The binder covers a largely hydrophobic patch of strands and adjoining loops on a bacterial 2'-5' RNA ligase.

Target sequence: MRKLLNELRNDLSLICPTHIQRPEEVFFPHITLVPEQSLYGVPWGPRIACISIKLWSRYAGTLEILRLGYEVEQRLYAFSPFSLKLMESSLHLLKDERTRLYKLRLKALLPGRNV

Starting 72-residue minibinder: MKPGKVVEEWSVIAKSGSRFSVIVSENEEDEDEYIVTMENKKLTLVFPIQKKYLDKMIKSGEILKTINEFEN

Modelled complex:
């Protein structure tokens, strides 16, 4: 998980600032990576885990978040060496009517733990 | 990880009905590992495994279980 998150952070940082933990001070646009619980795995074999990718924007209108969302999806499609599958994506305007969130959920195939 | 010489190859039918090729190769970057590739027309799944665990993985059906879980 940690290696995957670091490689995603490094790759997606080419689009905009990308964080594994949300910093106290945030600037827009930015991306946060959120690891989720494992869906499947055995101690001596591969694991399947979920990751949420949250793209945050405060541009007036949808142009920025749609452009950045497309760039994120293109990089995920080409991402290596981890096998990724996009499970779902959704676009939200938050209640402040100012902040937009593009959320992607992924499956990732991870190497097993050393046992 | 860098796939090298292919040592085993077969196919499995996933729960979806899709046929996957399963390819086991040496890892050119780690001589204690194999690399398992499971692929069809739409999806390529790759992971390393310690050589000592390959037989256990094959006999336990974990390759097919992994494919089915990832596709679901």
């Amino acid at each position: 998980m940690r290696k995957l998150l670091n490689e995603l952070r490094n790759d997606l940082s080419l689009i905009c600032p990308t964080h594994i933990q949300r910093p106290e001070e945030v600037f827009f646009p930015h991306i946060t990576l959120v690891p989720e619980q494992s869906l499947y795995g055995v101690p001596w074999g591969p694991r399947i885990a979920c990751i949420s990718i949250k793209l945050w924007s405060r541009y007036a209108g949808t142009l920025e978040i749609l452009r950045l969302g497309y760039e994120v999806e293109q990089r995920l499609y080409a991402f290596s060496p981890f096998s990724l599958k996009l499970m779902e994506s959704s676009l939200h305007l938050l209640k402040d009517e100012r902040t937009r969130l593009y959320k992607l959920r992924l499956k990732a195939l991870l190497p097993g733990r050393n046992v | 990880m860098k796939p090298g010489k292919v040592v085993e190859e077969w196919s499995v039918i996933a729960k979806s009905g899709s046929r996957f090729s399963v390819i086991v190769s040496e890892n050119e970057e780690d001589e204690d590992e194999y690399i398992v590739t499971m692929e069809n027309k739409k999806l390529t799944l790759v992971f390393p495994i310690q050589k000592k665990y390959l037989d256990k993985m094959i006999k336990s059906g974990e390759i097919l279980k992994t494919i089915n879980e990832f596709e679901n």

All structures and outcomes here come from prediction, with nothing measured at the bench. Each step makes substitutions in the working design, the best binder so far, and they carry forward only where stated.

Step 1 changes T to S at position 66 and F to Y at position 70, in the binder's second helix. T66 grazes target P46, I48 and L109, while F70 rests against target I48, L84, K85 and K107 through L109. Checked in silico, the pair looks like a downgrade. S66 meets target P46, and Y70 hydrogen-bonds to target K85 but leaves L84, K107 and A108. The new bonds may not repay the lost packing.

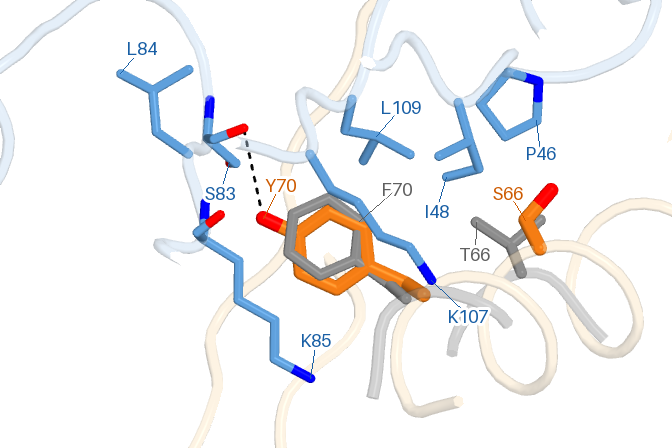
T to S at position 66 and F to Y at position 70, with old side chains gray, new ones orange, and target residues including P46, I48 and K85 blue. Only one of the repeated predictions is pictured each time, with dashes for its possible hydrogen bonds; only those that persist from model to model count as bonds in the text.

Step 2 changes E to V at position 62, where the second helix touches target V42 and W44. In a word, the prediction is neutral. V62 keeps both partners and adds target P46, while binder S60 and K65 reach target W44 and Y40, respectively. The extra contacts bring no evident benefit.

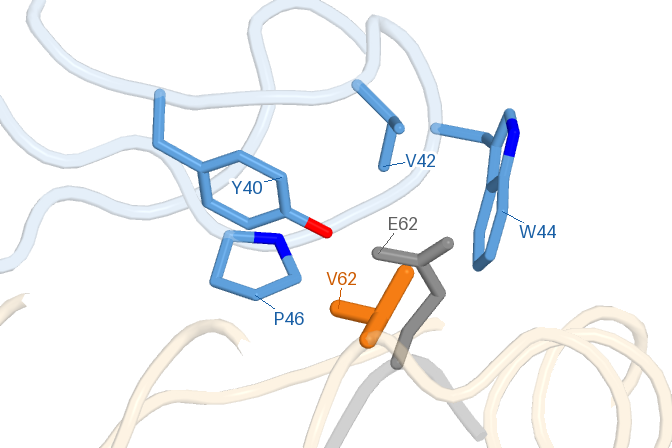
E to V at position 62, with target Y40, V42, W44 and P46.

Step 3 changes E to L at position 62, beside target V42 and W44, and F to Y at position 70, against target I48 and L109. Predicted affinity is severely compromised. L62 shifts to target G45 and P46, while Y70 loses target L84 and bonds to the K85 and K107 backbone. A hydroxyl may suit this greasy site poorly, although tyrosine is never tested alone.

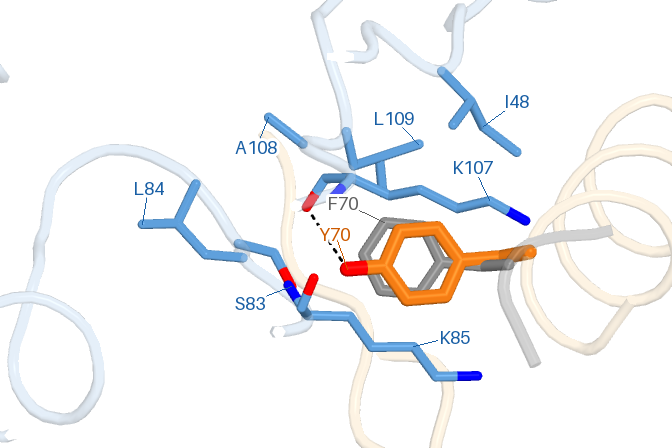
F to Y at position 70, with target I48, K85, K107 and L109.

Step 4 changes F to M at position 70, replacing the ring lodged among target I48, L84, K85 and K107 through L109. Relative to the working design, this is predicted to bind better, and it is kept. M70 gives up target L84 and K85, and binder L43 now touches that lysine. Binder T44 and E71 lose backbone bonds to target S83 and K85. A flexible hydrophobic chain may fit more comfortably than a ring.

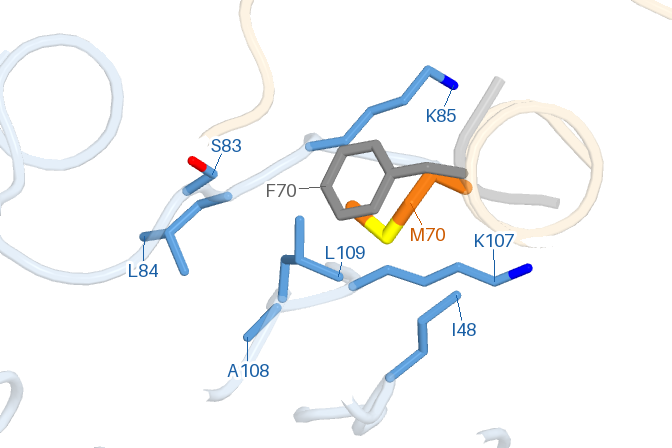
F to M at position 70, with target I48, K107, A108 and L109.

Step 5 changes L to Q at position 45, Y to L at position 53 and E to M at position 71. Y53, in the first helix, lies against target W44; L45 grazes target S83 and L109, and E71 target K85 and M87. In silico, this looks like a major downgrade. The binder cannot be placed reliably, leaving the cause unresolved.

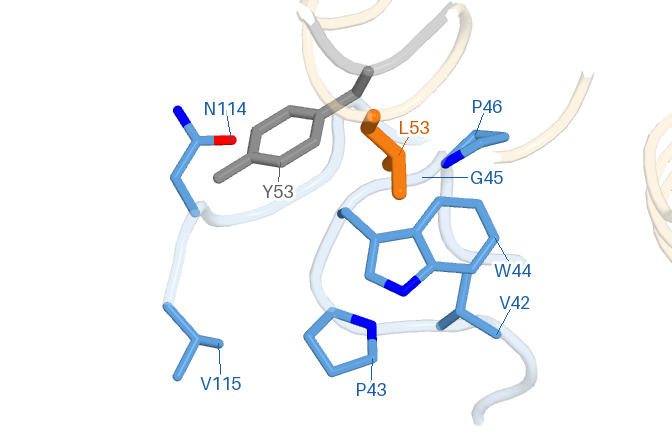
Y to L at position 53, overlaid on the earlier pose near target P43 and W44.

Step 6 changes V to Q at position 46 and E to V at position 62. V46, in the fourth strand, makes a backbone bond to target S83; E62 hydrogen-bonds to target Y40 and touches V42. The computed verdict, in a word, is better, and both are kept. Q46 preserves the backbone bond, V62 meets target W44 and G45, and binder I49 also reaches W44. Fuller burial of the tryptophan may help, but valine alone is neutral in step 2, so credit remains uncertain.

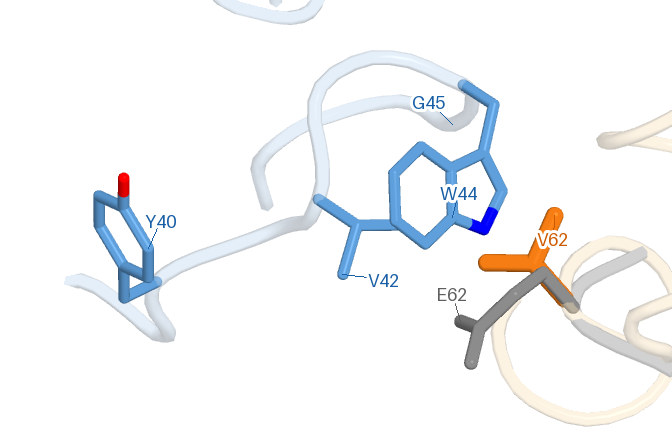
E to V at position 62, with target Y40, V42, W44 and G45.

Step 7 changes F to I at position 47, K to W at position 56 and N to E at position 72. F47 covers target G45 and P46, K56 touches target W44, and N72 makes a backbone bond to target K107. Modelled affinity is badly compromised. I47 extends toward target P111, W56 spreads from target V42 to P46, and E72 loses the bond. Binder I49 and M57 leave target W44, perhaps crowded out by the new ring.

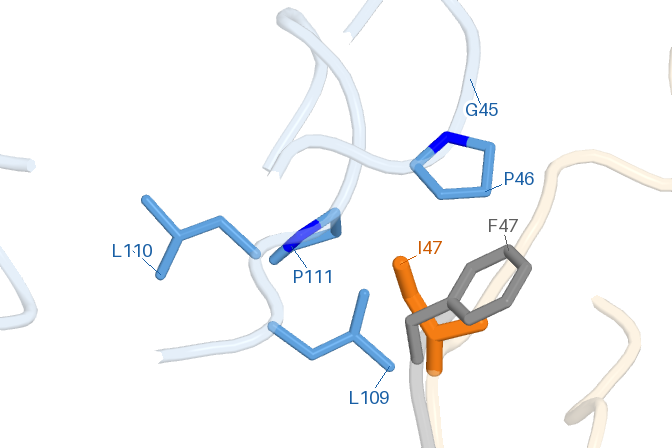
F to I at position 47, with target P46, L109 and P111.

Step 8 changes L to F at position 43 and N to E at position 72, loop residues that respectively touch target K85 and bond to target K107. The variant is a poorer predicted binder than the working design. F43 finds no lasting partner, and E72 only brushes the target despite nearby lysines. Either loss could matter.

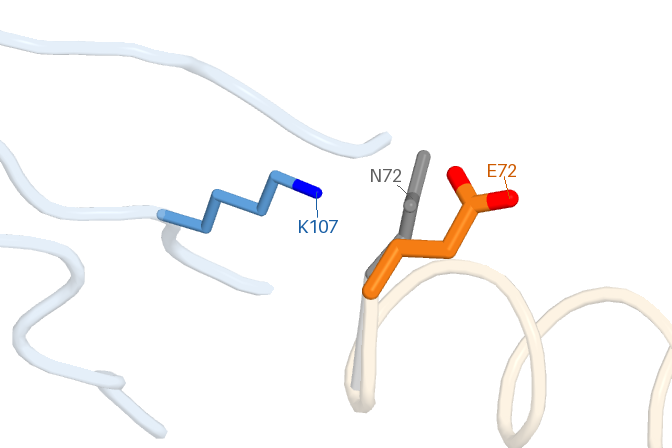
N to E at position 72, with target K107.

Step 9 changes E to Q at position 69 and N to A at position 72. Both original residues make backbone bonds to target K107; E69, in the second helix, also forms a salt bridge with it and touches target L39 and I48. Computationally, this looks like a steep downgrade. No dependable binding mode emerges, so a loosened hold on that lysine is only a guess.

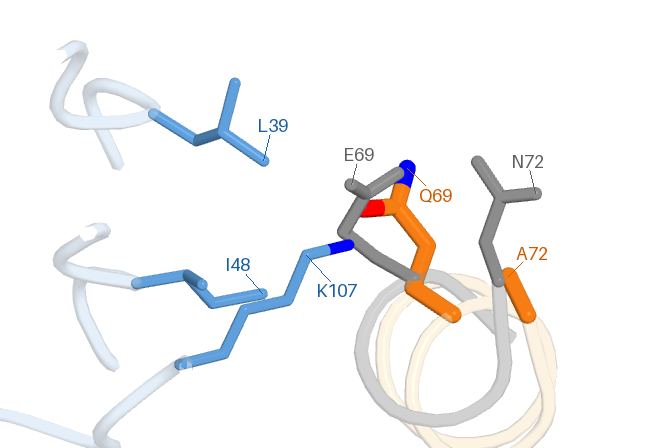
E to Q at position 69 and N to A at position 72, overlaid on the earlier pose near target L39, I48 and K107.

Step 10 changes T to S at position 44, which skims target S83, and E to V at position 69, which engages target L39, I48 and K107. In brief, the prediction is much worse. The binder's placement becomes uncertain. Valine may be too short to replace glutamate's contacts, though the serine could also contribute.

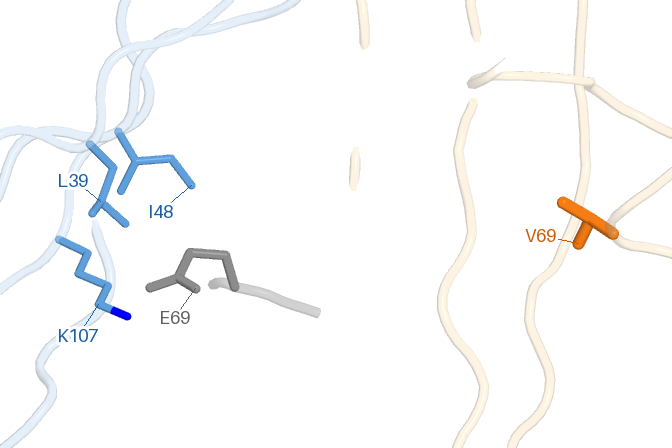
E to V at position 69, overlaid on the earlier pose near target L39, I48 and K107.

Step 11 changes T to N at position 66, E to W at position 69 and E to L at position 71. T66 touches target P46 and L109, E69 pairs with target K107, and E71 grazes target K85. Expected affinity falls sharply. No trustworthy complex results; tryptophan might be too bulky, but its effect is not isolated.

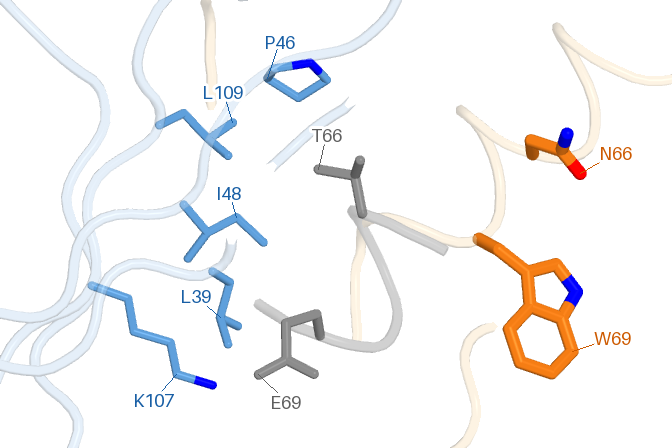
T to N at position 66 and E to W at position 69, overlaid on the earlier pose near target P46, I48 and K107.

Step 12 changes F to M at position 47, K to A at position 56 and E to R at position 71. F47 covers target G45 and P46, K56 flanks target W44, and E71 skims target K85. Against the working design, predicted binding is far poorer. The complex is unresolved, although thinner packing around target W44 and P46 is a plausible cause.

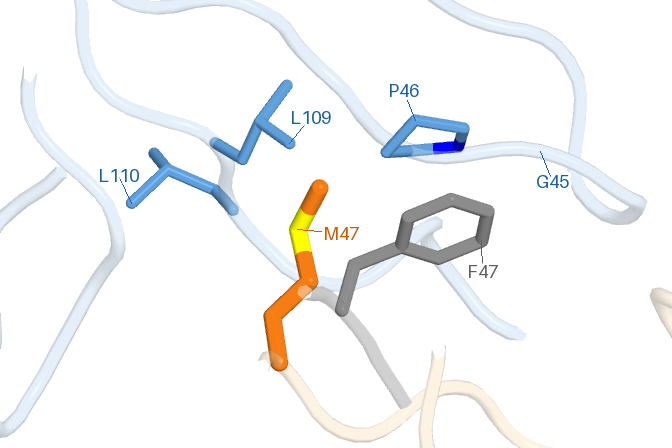
F to M at position 47, overlaid on the earlier pose near target G45 and P46.

Step 13 changes M to L at position 57, where the first helix meets target W44. Checked in silico, it looks like a wash. L57 keeps that contact while others are traded elsewhere, suggesting that either hydrophobic side chain serves.

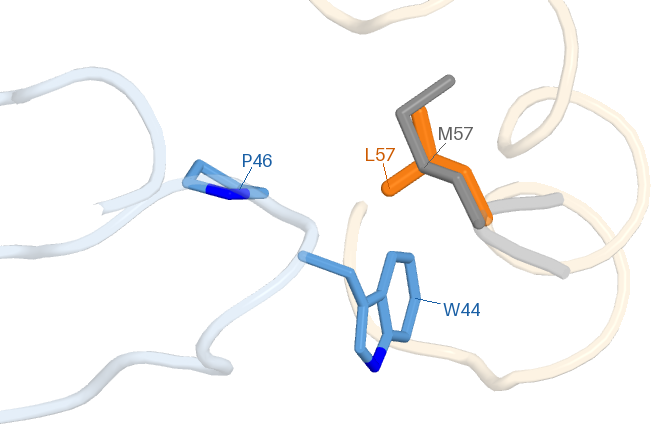
M to L at position 57, with target W44 and P46.

Step 14 changes Q to N at position 46, M to R at position 70 and N to W at position 72. Q46 and N72 make backbone bonds to target S83 and K107, respectively, and M70 nestles among target I48, K107 and L109. Put briefly, the computed result is far worse. No reliable placement is found. Burying arginine's charge would probably be costly, though the other substitutions may contribute.

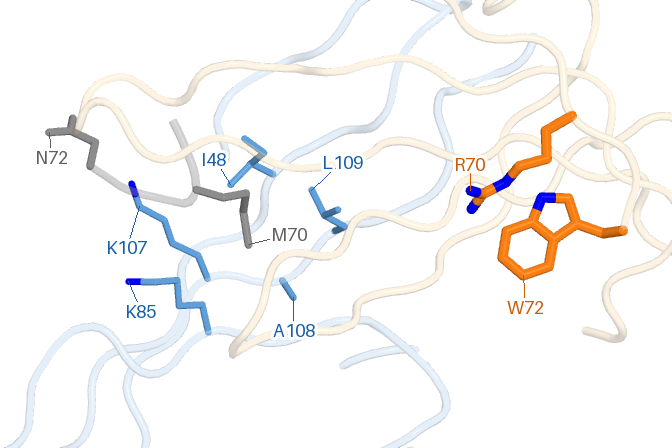
M to R at position 70 and N to W at position 72, overlaid on the earlier pose near target I48, K107 and L109.

Step 15 changes Q to N at position 50, a fourth-strand residue hydrogen-bonded to target N114. Predicted affinity is essentially unaltered. The shorter amide hardly reaches its partner, so the bond probably contributes little.

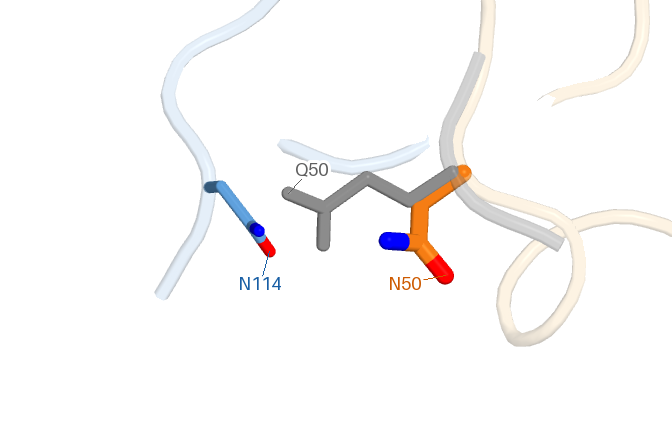
Q to N at position 50, with target N114.

Step 16 changes L to M at position 45, Y to F at position 53 and S to P at position 60. L45 touches target L109, Y53 lies on target P43 and W44, and S60 grazes that tryptophan. The variant is modelled as a much poorer binder than the working design. M45 makes only glancing contact, F53 retains just target W44, and P60 has no steady partner. Proline may also distort the first helix.

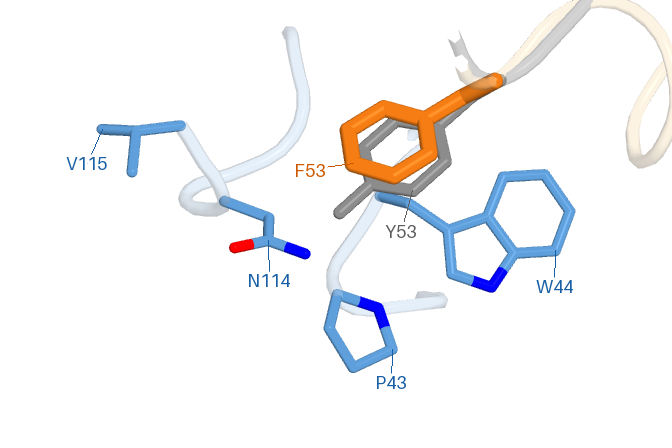
Y to F at position 53, with target P43 and W44.

Step 17 changes K to E at position 42, a loop residue without lasting target contact. In silico, this looks like an even trade. E42 also stays clear of the target, which likely explains why reversing the charge matters little.

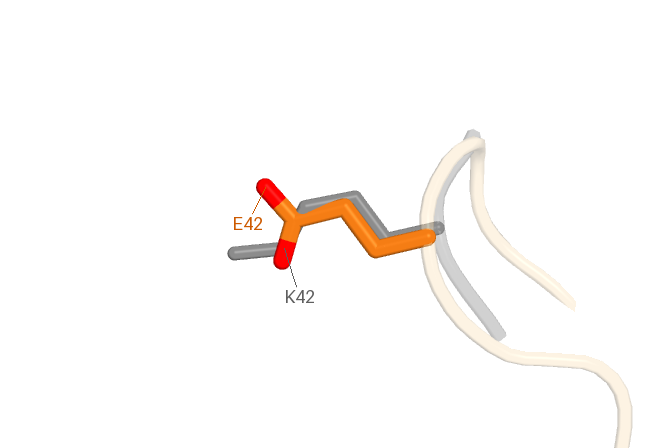
K to E at position 42, with no target residue near enough to draw.

Step 18 changes Q to K at position 50, M to L at position 57 and E to I at position 69. Q50 bonds to target N114, M57 touches target W44, and E69 forms its salt bridge with target K107. In a word, the prediction is better, and all three are kept. K50 meets target V115 and L57 stays on target W44. I69 loses the salt bridge but keeps the backbone bond and adds target Y40 to L39 and I48, while binder V62 gains target Y40 and V42. Since L57 alone is neutral, hydrophobic packing by I69 is a plausible cause, though K50 may share the credit.

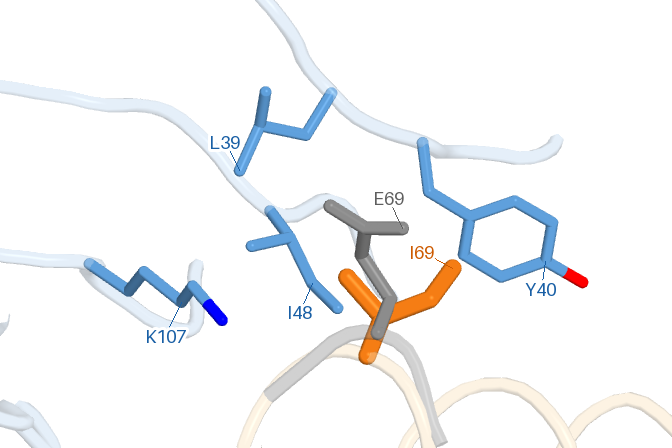
E to I at position 69, with target L39, Y40, I48 and K107.

The best design carries Q46, K50, L57, V62, I69 and M70. Its interface is confidently modelled, and it is predicted to bind far better than the start.

Final sequence: MKPGKVVEEWSVIAKSGSRFSVIVSENEEDEDEYIVTMENKKLTLQFPIKKKYLDKLIKSGVILKTINIMEN

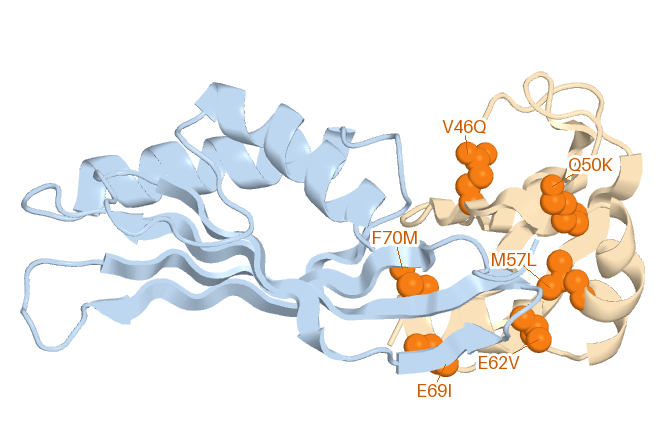
The final complex, with the target pale blue, the binder pale orange and side chains that differ from the start as orange spheres.

The predictions favor a binder that surrounds target W44 with nonpolar surface, here supplied by I49, Y53, L57, V62 and probably the stem of K56. On the second helix, they favor medium-sized hydrophobic residues: methionine at position 70 against target I48 and L109, the only gain traced to a single substitution, and, less certainly, isoleucine at position 69 against target L39 and Y40. Binder F47 and P48 cover target P46, L109 and P111, while positions 46, 71 and 72 make backbone bonds to target S83, K85 and K107. Binder positions 42 and 50 tolerate the changes tried.

The predictions disfavor variants carrying tyrosine or arginine at position 70, glutamine, valine or tryptophan at position 69, proline at position 60, or replacements for binder F47, Y53, K56 and N72. Each of these cautions rests on combined substitutions, so the individual penalties remain uncertain.